# Side-chain swaps in a minibinder against the ComE operon protein 2 deaminase domain

This site asks a binder to pair with the exposed backbone of a β-strand, cover a partly nonpolar helix and accommodate the polar and charged loops nearby. The target is the CMP/dCMP-type deaminase domain of ComE operon protein 2 from Bacillus subtilis, and the binder is an 82-residue miniprotein. All structures and outcomes here are computed predictions, with no experimental check.

Target sequence: SWNQYFMAQSHLLALRSTCPRLSVGATIVRDKRMIAGGYNGSIAGGVHCADEGCLMIDDHCARTIHAEMNAILQCSKFGVPTDGAEIYVTHYPCIQCCKSIIQAGIKTVYYAEDYKTHPYAQELFEQA

Starting binder: GVRVRRLPRSYGSDEELRRLRREKQRVQRARARRESRRVVNNDMIEPLKLILKFIERMEDEEPVRILKGAVRGLIEYYERNR

Here is the predicted structure of the unmutated complex.
């Protein structure tokens, strides 16, 4: 199915992750076309966790940007609307990515597996 | 609201998804330990094979056939360069 097709691409993107803790991939899709993709990694030109280790702040690596956010920001950088789009992510989004997904106007989230799935993120998606 | 859906089990079993997670972590750990390029290339093979298995279960349509070919090509590349 198309859902399986786009999720497979998210899994492929995850293999490029520079985060030693978890490999995450995401694709943003509109009208059956992938308009953006991302994996969790450092900012462009920045230091990767794989190169200098994780910089842990409050049990979260401060160096990396999550796959979902990188995909949304790719759309922003290149002027591609995300309103009404779908996102395919390998793992359930964290609270912060949940907020960003909602504010980007994305209407459907597909995920492959749970990883530290937070009830508040679930609540936010329901409320939106 | 935002619709949130987990993919159907037909995509891959829970055991297969867990195996894929472990194989991806192996690549991450090799990169974090600054293992040689050859070691990292070798570690890429198994997660790609698992992803190919998932793709092989999909309907044989042209976008899927192209993706299968691309993933097979990546596996061959890493096998030659390990």
């Amino acid at each position: 199915s198309w859902n399986q097709y786009f999720m497979a691409q998210s899994h492929l993107l995850a293999l490029r992750s520079t985060c030693p803790r978890l490999s995450v991939g995401a694709t943003i899709v509109r009208d059956k076309r992938m308009i953006a993709g991302g994996y969790n990694g450092s900012i462009a030109g920045g230091v990767h966790c794989a190169d200098e280790g994780c910089l842990m702040i409050d049990d979260h690596c401060a160096r990396t940007i999550h796959a979902e956010m990188n995909a949304i920001l790719q759309c922003s950088k290149f002027g591609v609307p995300t309103d009404g789009a779908e996102i395919y992510v390998t793992h359930y989004p964290c609270i912060q990515c949940c907020k960003s997904i909602i504010q980007a106007g994305i209407k459907t989230v597909y995920y492959a597996e749970d990883y530290k799935t937070h009830p508040y993120a679930q609540e936010l998606f329901e409320q939106a | 609201g935002v619709r949130v859906r987990r993919l159907p089990r037909s995509y891959g079993s829970d055991e297969e998804l867990r195996r894929l997670r472990r194989e991806k972590q192996r690549v991450q750990r090799a990169r974090a330990r600054r293992e040689s390029r050859r070691v990292v290339n070798n570690d890429m093979i198994e997660p790609l094979k698992l992803i190919l298995k998932f793709i092989e279960r999909m309907e044989d349509e042209e976008p899927v056939r192209i993706l299968k070919g691309a993933v097979r090509g990546l596996i061959e590349y890493y096998e030659r360069n390990r």

In the starting model, the binder's N-terminal strand runs along target K107 to Y111. Its first helix reaches the target's loops, and its other two helices cover the helical face from target Y5 to L15. Each variant is made from the running best and compared with it, and every swap is in the binder.

## The loop after the strand and outlying helix positions

L7M+E23I+V40I is predicted to strengthen binding greatly and becomes the running best. Binder L7, just past the strand, rests against target N3, M7 and Y110 and makes a backbone hydrogen bond with Y111. Methionine keeps all of this and also reaches target Q4 and A112, suggesting that a flexible, unbranched chain suits the space between the target's helix and strand. Binder positions 23 and 40, in the first and second helices, have no lasting target contact before or after. Methionine is thus a plausible source of the gain, but the variant does not isolate it.

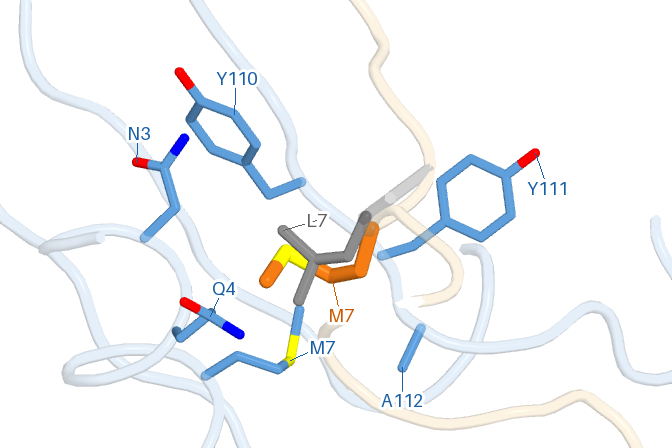
The L7M swap among target N3, Q4, M7, Y110, Y111 and A112, with the old side chain gray, the new one orange and target residues blue. Dashes in these pictures mark polar contacts in a single prediction; the discussion ignores those that don't recur across predictions.

R72E, in the third helix, is also predicted to strengthen binding and is carried forward. Neither arginine nor glutamate engages the target steadily. Elsewhere, binder S10 regains a hydrogen bond to target Q4 that the previous variant lost, while binder M58 and P63 lose contacts at the target's N-terminus. The charge reversal may act through longer-range electrostatics, but the contacts do not explain the result.

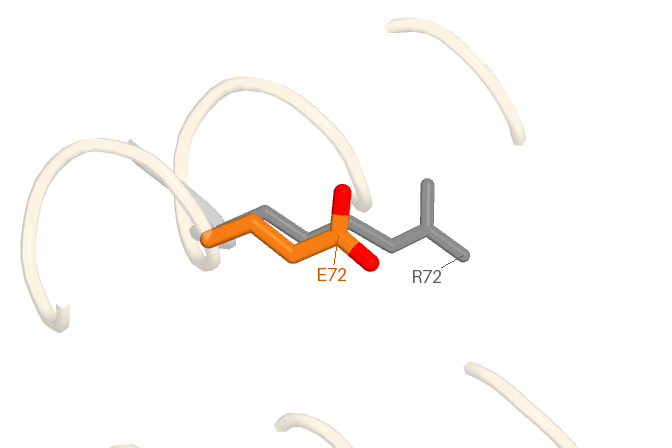
The R72E swap, with no target residue near enough to draw.

M7L+K24L+I40V is predicted to weaken binding, so the running best stands. Leucine at binder position 7 gives up target Q4, Y110 and A112 and picks up Y88. In the first helix, binder K24 lies against target A14, L15 and S23 and hydrogen-bonds to the S23 backbone, whereas leucine touches L15 and R16. Binder position 40 stays out of contact. The binder shifts on the target, and its R6 loses a salt bridge to target D114. The result fits a preference for methionine at position 7, though the other swaps may contribute.

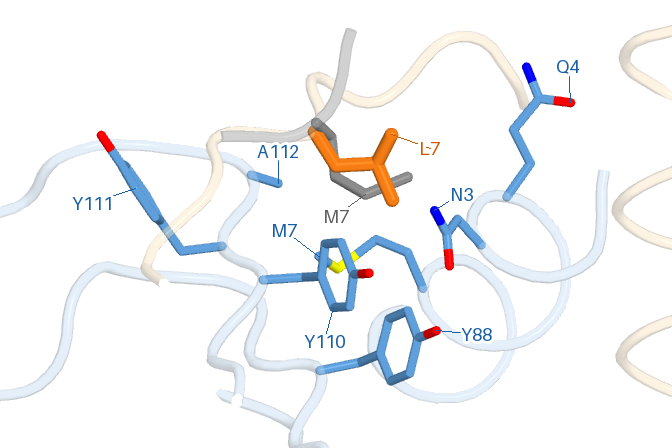
The M7L swap with target N3, Q4, M7, Y88, Y110, Y111 and A112.

## The end of the paired strand

With R6Q, predicted binding weakens sharply, and the swap is dropped. Both side chains lie against target Y111, but glutamine replaces the salt bridge to target D114 with a hydrogen bond to the A112 backbone. Because this swap is made alone, it shows that binder R6 matters in the model. The likely reason is that a shorter, neutral amide cannot supply the positive charge that complements the aspartate.

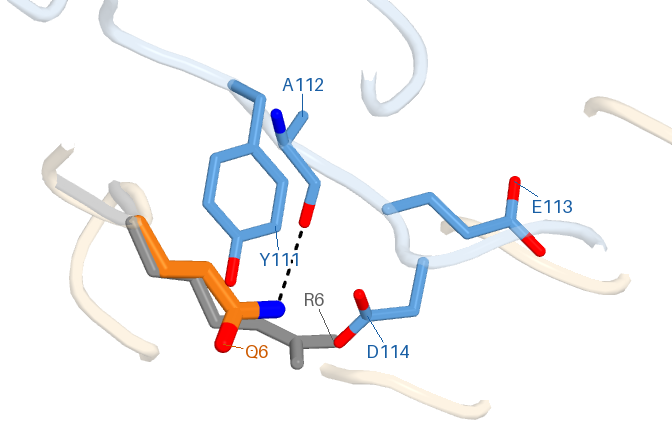
The R6Q swap beside target Y111, A112, E113 and D114.

## Positions outside the contact surface

D43A leaves predicted binding about the same and is not kept. This position in the binder's second helix has no persistent contact with the target as either aspartate or alanine, so removing its charge appears to cost the interface little.

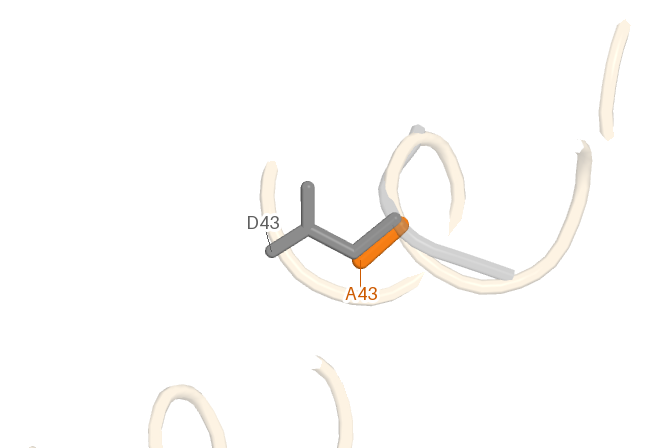
The D43A swap, with no target residue within drawing range.

G12A+I66S likewise makes little difference to modelled binding, and the running best is unchanged. Binder position 12 is in a loop and position 66 is in the third helix, both without steady target contact before or after. Binder P63 and V64 gain contacts with target W2 and Y5, while binder S10 and Y11 let go of target Q4 and A8. These exchanges either offset each other or matter little.

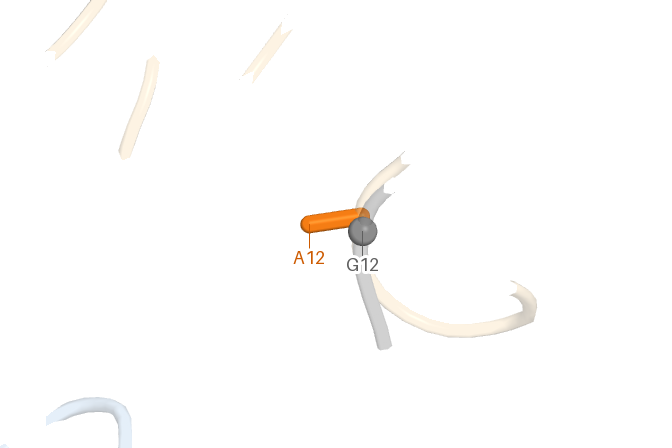
The G12A swap, which has no target residue close enough to show.

## The strand pairing and the first helix

V2I+R5E+Q28H is predicted to weaken binding greatly and is discarded. Binder V2 touches target F125, and isoleucine adds I102, K107 and A128, but neighbouring binder G1 loses its backbone hydrogen bond to A128. Glutamate at binder position 5 preserves the pairing with target V109 and Y111 and the contact with Y110. At binder position 28, histidine keeps a hydrogen bond to the target S17 backbone and adds one to S23, but loses the bond to the L15 backbone and moves from C19 and P20 onto L15 and S17. The loss cannot be assigned to any one swap.

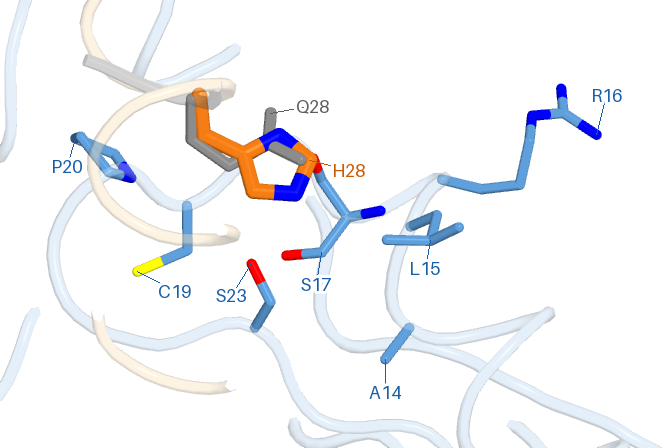
The Q28H swap near target L15, S17, C19, P20 and S23.

For R5W, predicted binding is essentially unchanged, and arginine stays. Tryptophan makes the same backbone hydrogen bonds with target V109 and Y111 and also leans on Y110. This strand position seems to work mainly through its backbone and does not need a positive charge. Whether it tolerates a negative one remains open, since R5E came with other swaps.

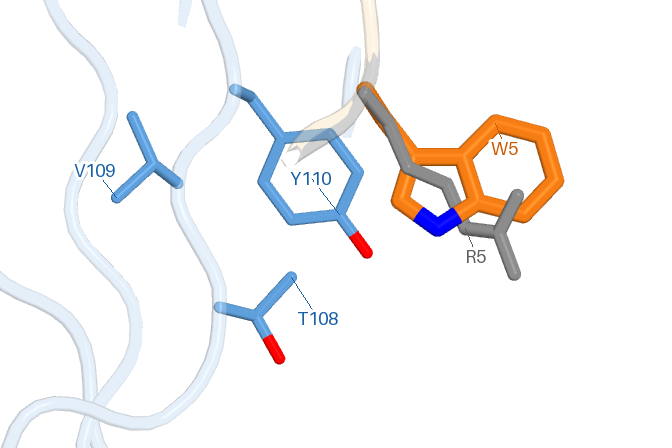
The R5W swap alongside target T108, V109 and Y110.

Q25Y, in the first helix, brings a large drop in predicted binding and is rejected. Binder Q25 lies against target R21 and hydrogen-bonds to its backbone, whereas tyrosine contacts target P20 and makes no such bond. Nearby, the binder's own R21 loses contact with target Y115. A slim amide appears to suit this loop's exposed backbone better than a bulky ring.

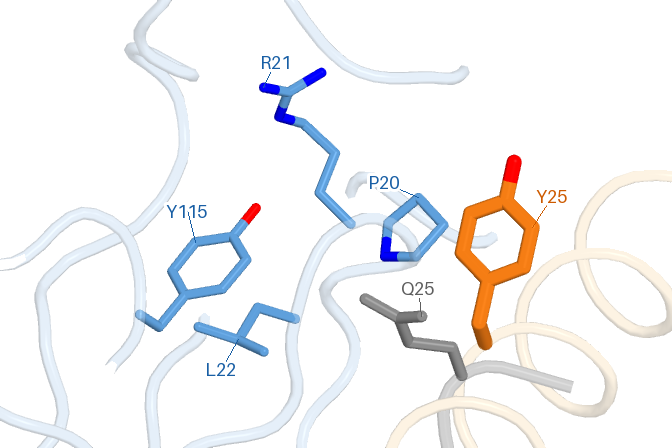
The Q25Y swap with target P20, R21, L22 and Y115.

R3Y+V4F is expected to weaken binding and is not carried forward. Tyrosine at binder position 3 retains the backbone pairing with target K107 and V109 but loses arginine's contact with T108. Phenylalanine at position 4 keeps valine's target partners, Y92, V109, Y111 and F125, and adds P93 and C98. However, the backbone bond from binder G1 to target A128 disappears. The larger rings may disturb the seating of the N-terminus, although their effects cannot be separated.

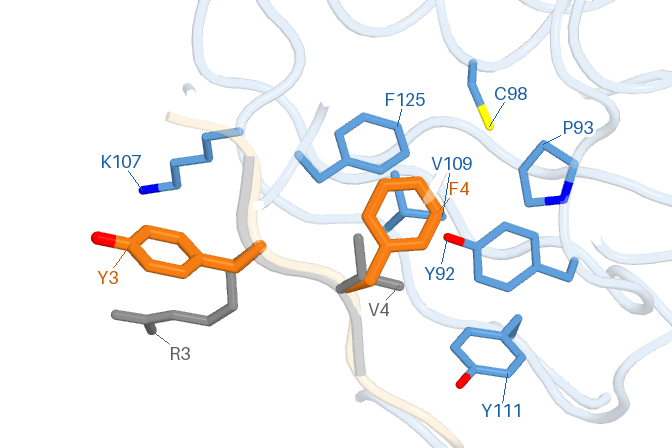
The R3Y+V4F swaps among target Y92, P93, C98, K107, V109, Y111 and F125.

## The target helix and its adjoining loop

K24M+N42R is predicted to strengthen binding and becomes the running best. Methionine at binder position 24 stays against target L15 and S23, without lysine's contact with A14 or its hydrogen bond to the S23 backbone. Binder position 42, in the second helix, has no stable target contact in either form. Methionine may retain lysine's flexible reach while avoiding a charge beside nonpolar L15. Nonpolar character alone may not suffice, since leucine here was part of a less favorable variant. Neither position 24 swap is tested alone, and N42R may share the credit.

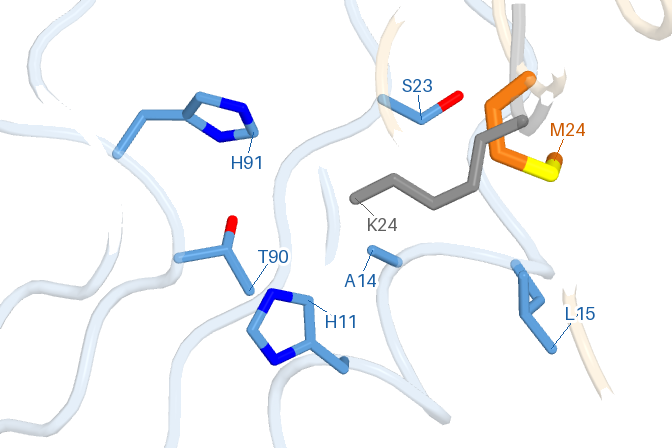
The K24M swap with target H11, A14, L15, S23, T90 and H91.

Predicted binding is far weaker with M7V+I51L, which is set aside. The shorter valine keeps target N3, M7 and Y110 but does not reach Q4 or A112. In the second helix, binder I51 sits against target H11, L12 and L15, whereas leucine only grazes L12 and L15. The binder changes position, and the salt bridge from its R6 to target D114 breaks. Both swaps preserve nonpolar character, which points to side-chain shape as the issue at one or both sites.

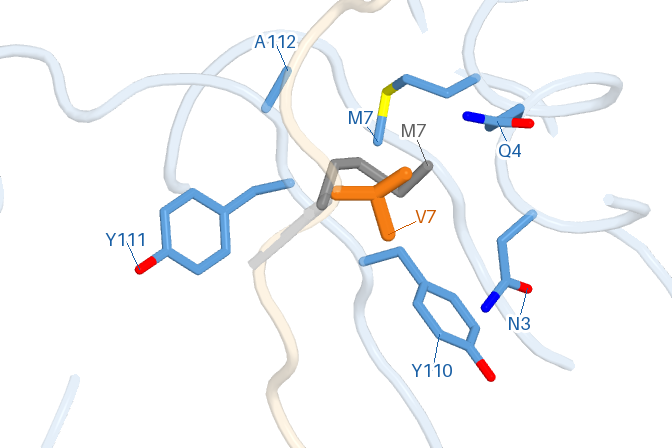
The M7V swap among target N3, Q4, M7, Y110, Y111 and A112.

M7Q+L20Q+R21N is also predicted to weaken binding greatly, leaving the running best in place. Glutamine at binder position 7 is unbranched like methionine but polar, and it too misses target Q4 and A112. In the first helix, binder L20 rests on target H11, while glutamine merely brushes H11 and L15. Asparagine at binder position 21 keeps target L22 and hydrogen-bonds to H91, but gives up arginine's contact with Y115 and salt bridge to E113. The bridge from binder R6 to target D114 is lost as well. Any of the swaps could contribute.

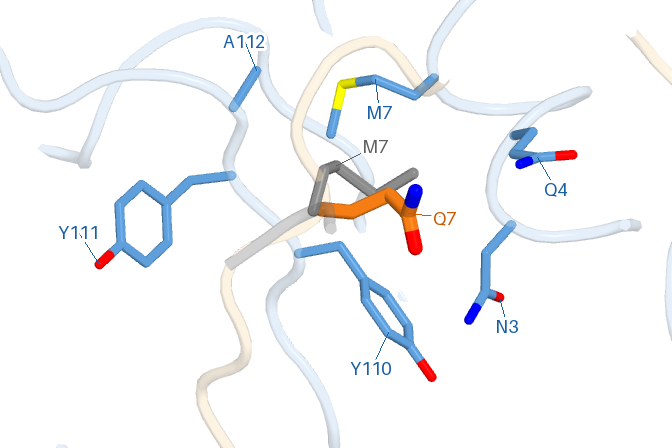
The M7Q swap beside target N3, Q4, M7, Y110, Y111 and A112.

Q28I is predicted to weaken binding severely and is not adopted. In the running best, binder Q28 hydrogen-bonds to the target S17 backbone and lies along T18, C19 and P20. The isoleucine variant cannot be placed reliably on the target, so its contacts are unknown. A branched hydrocarbon cannot make glutamine's hydrogen bond, and the earlier histidine variant hints that shape may also matter, but both explanations are tentative.

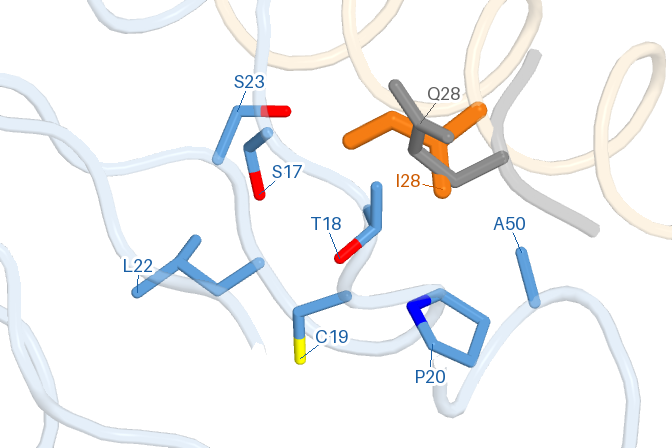
The Q28I swap with target S17, T18, C19, P20, L22, S23 and A50.

## The whole interface

The best design overall carries L7M+E23I+K24M+V40I+N42R+R72E. It is predicted to bind far more strongly than the starting design, and its interface is modelled with confidence.

Final binder: GVRVRRMPRSYGSDEELRRLRRIMQRVQRARARRESRRVINRDMIEPLKLILKFIERMEDEEPVRILKGAVEGLIEYYERNR

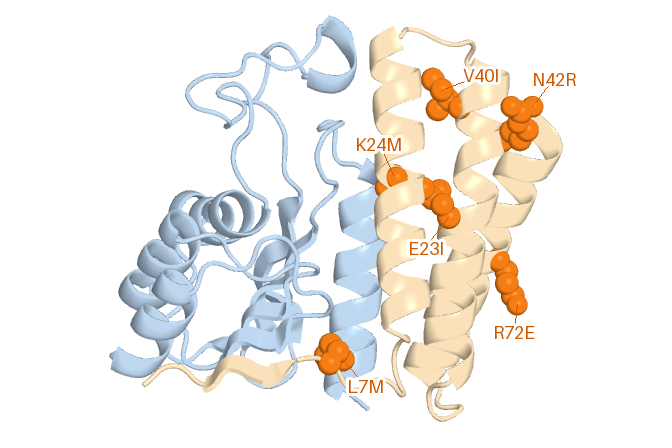
The final complex, with the target pale blue, the binder pale orange and the side chains that differ from the start as orange spheres.

Along the target strand, the predictions favor backbone pairing through binder positions 3, 5 and 7, a compact V4 against target Y92 and F125, and a positive R6 facing target D114. Binder position 5 accepts arginine or tryptophan. Flexible, nonpolar methionine is favored at binder positions 7 and 24, though the evidence comes only from combined swaps. Away from the interface, glutamate is preferred to arginine at position 72 for reasons the contacts do not reveal.

At the target's loops, the predictions favor glutamines at binder positions 25 and 28 that hydrogen-bond to backbone and, less certainly, binder R21 paired with target E113. The target helix is covered by binder Y11 and a nonpolar surface that includes L20, M44, L48, I51, L67 and V71. The clearest swaps to avoid are those that neutralize binder R6 or put an aromatic or branched nonpolar side chain in place of Q25 or Q28, respectively. Combined swaps also argue against aromatic rings at both positions 3 and 4, branched or polar residues at position 7, and looser packing at positions 20 and 51.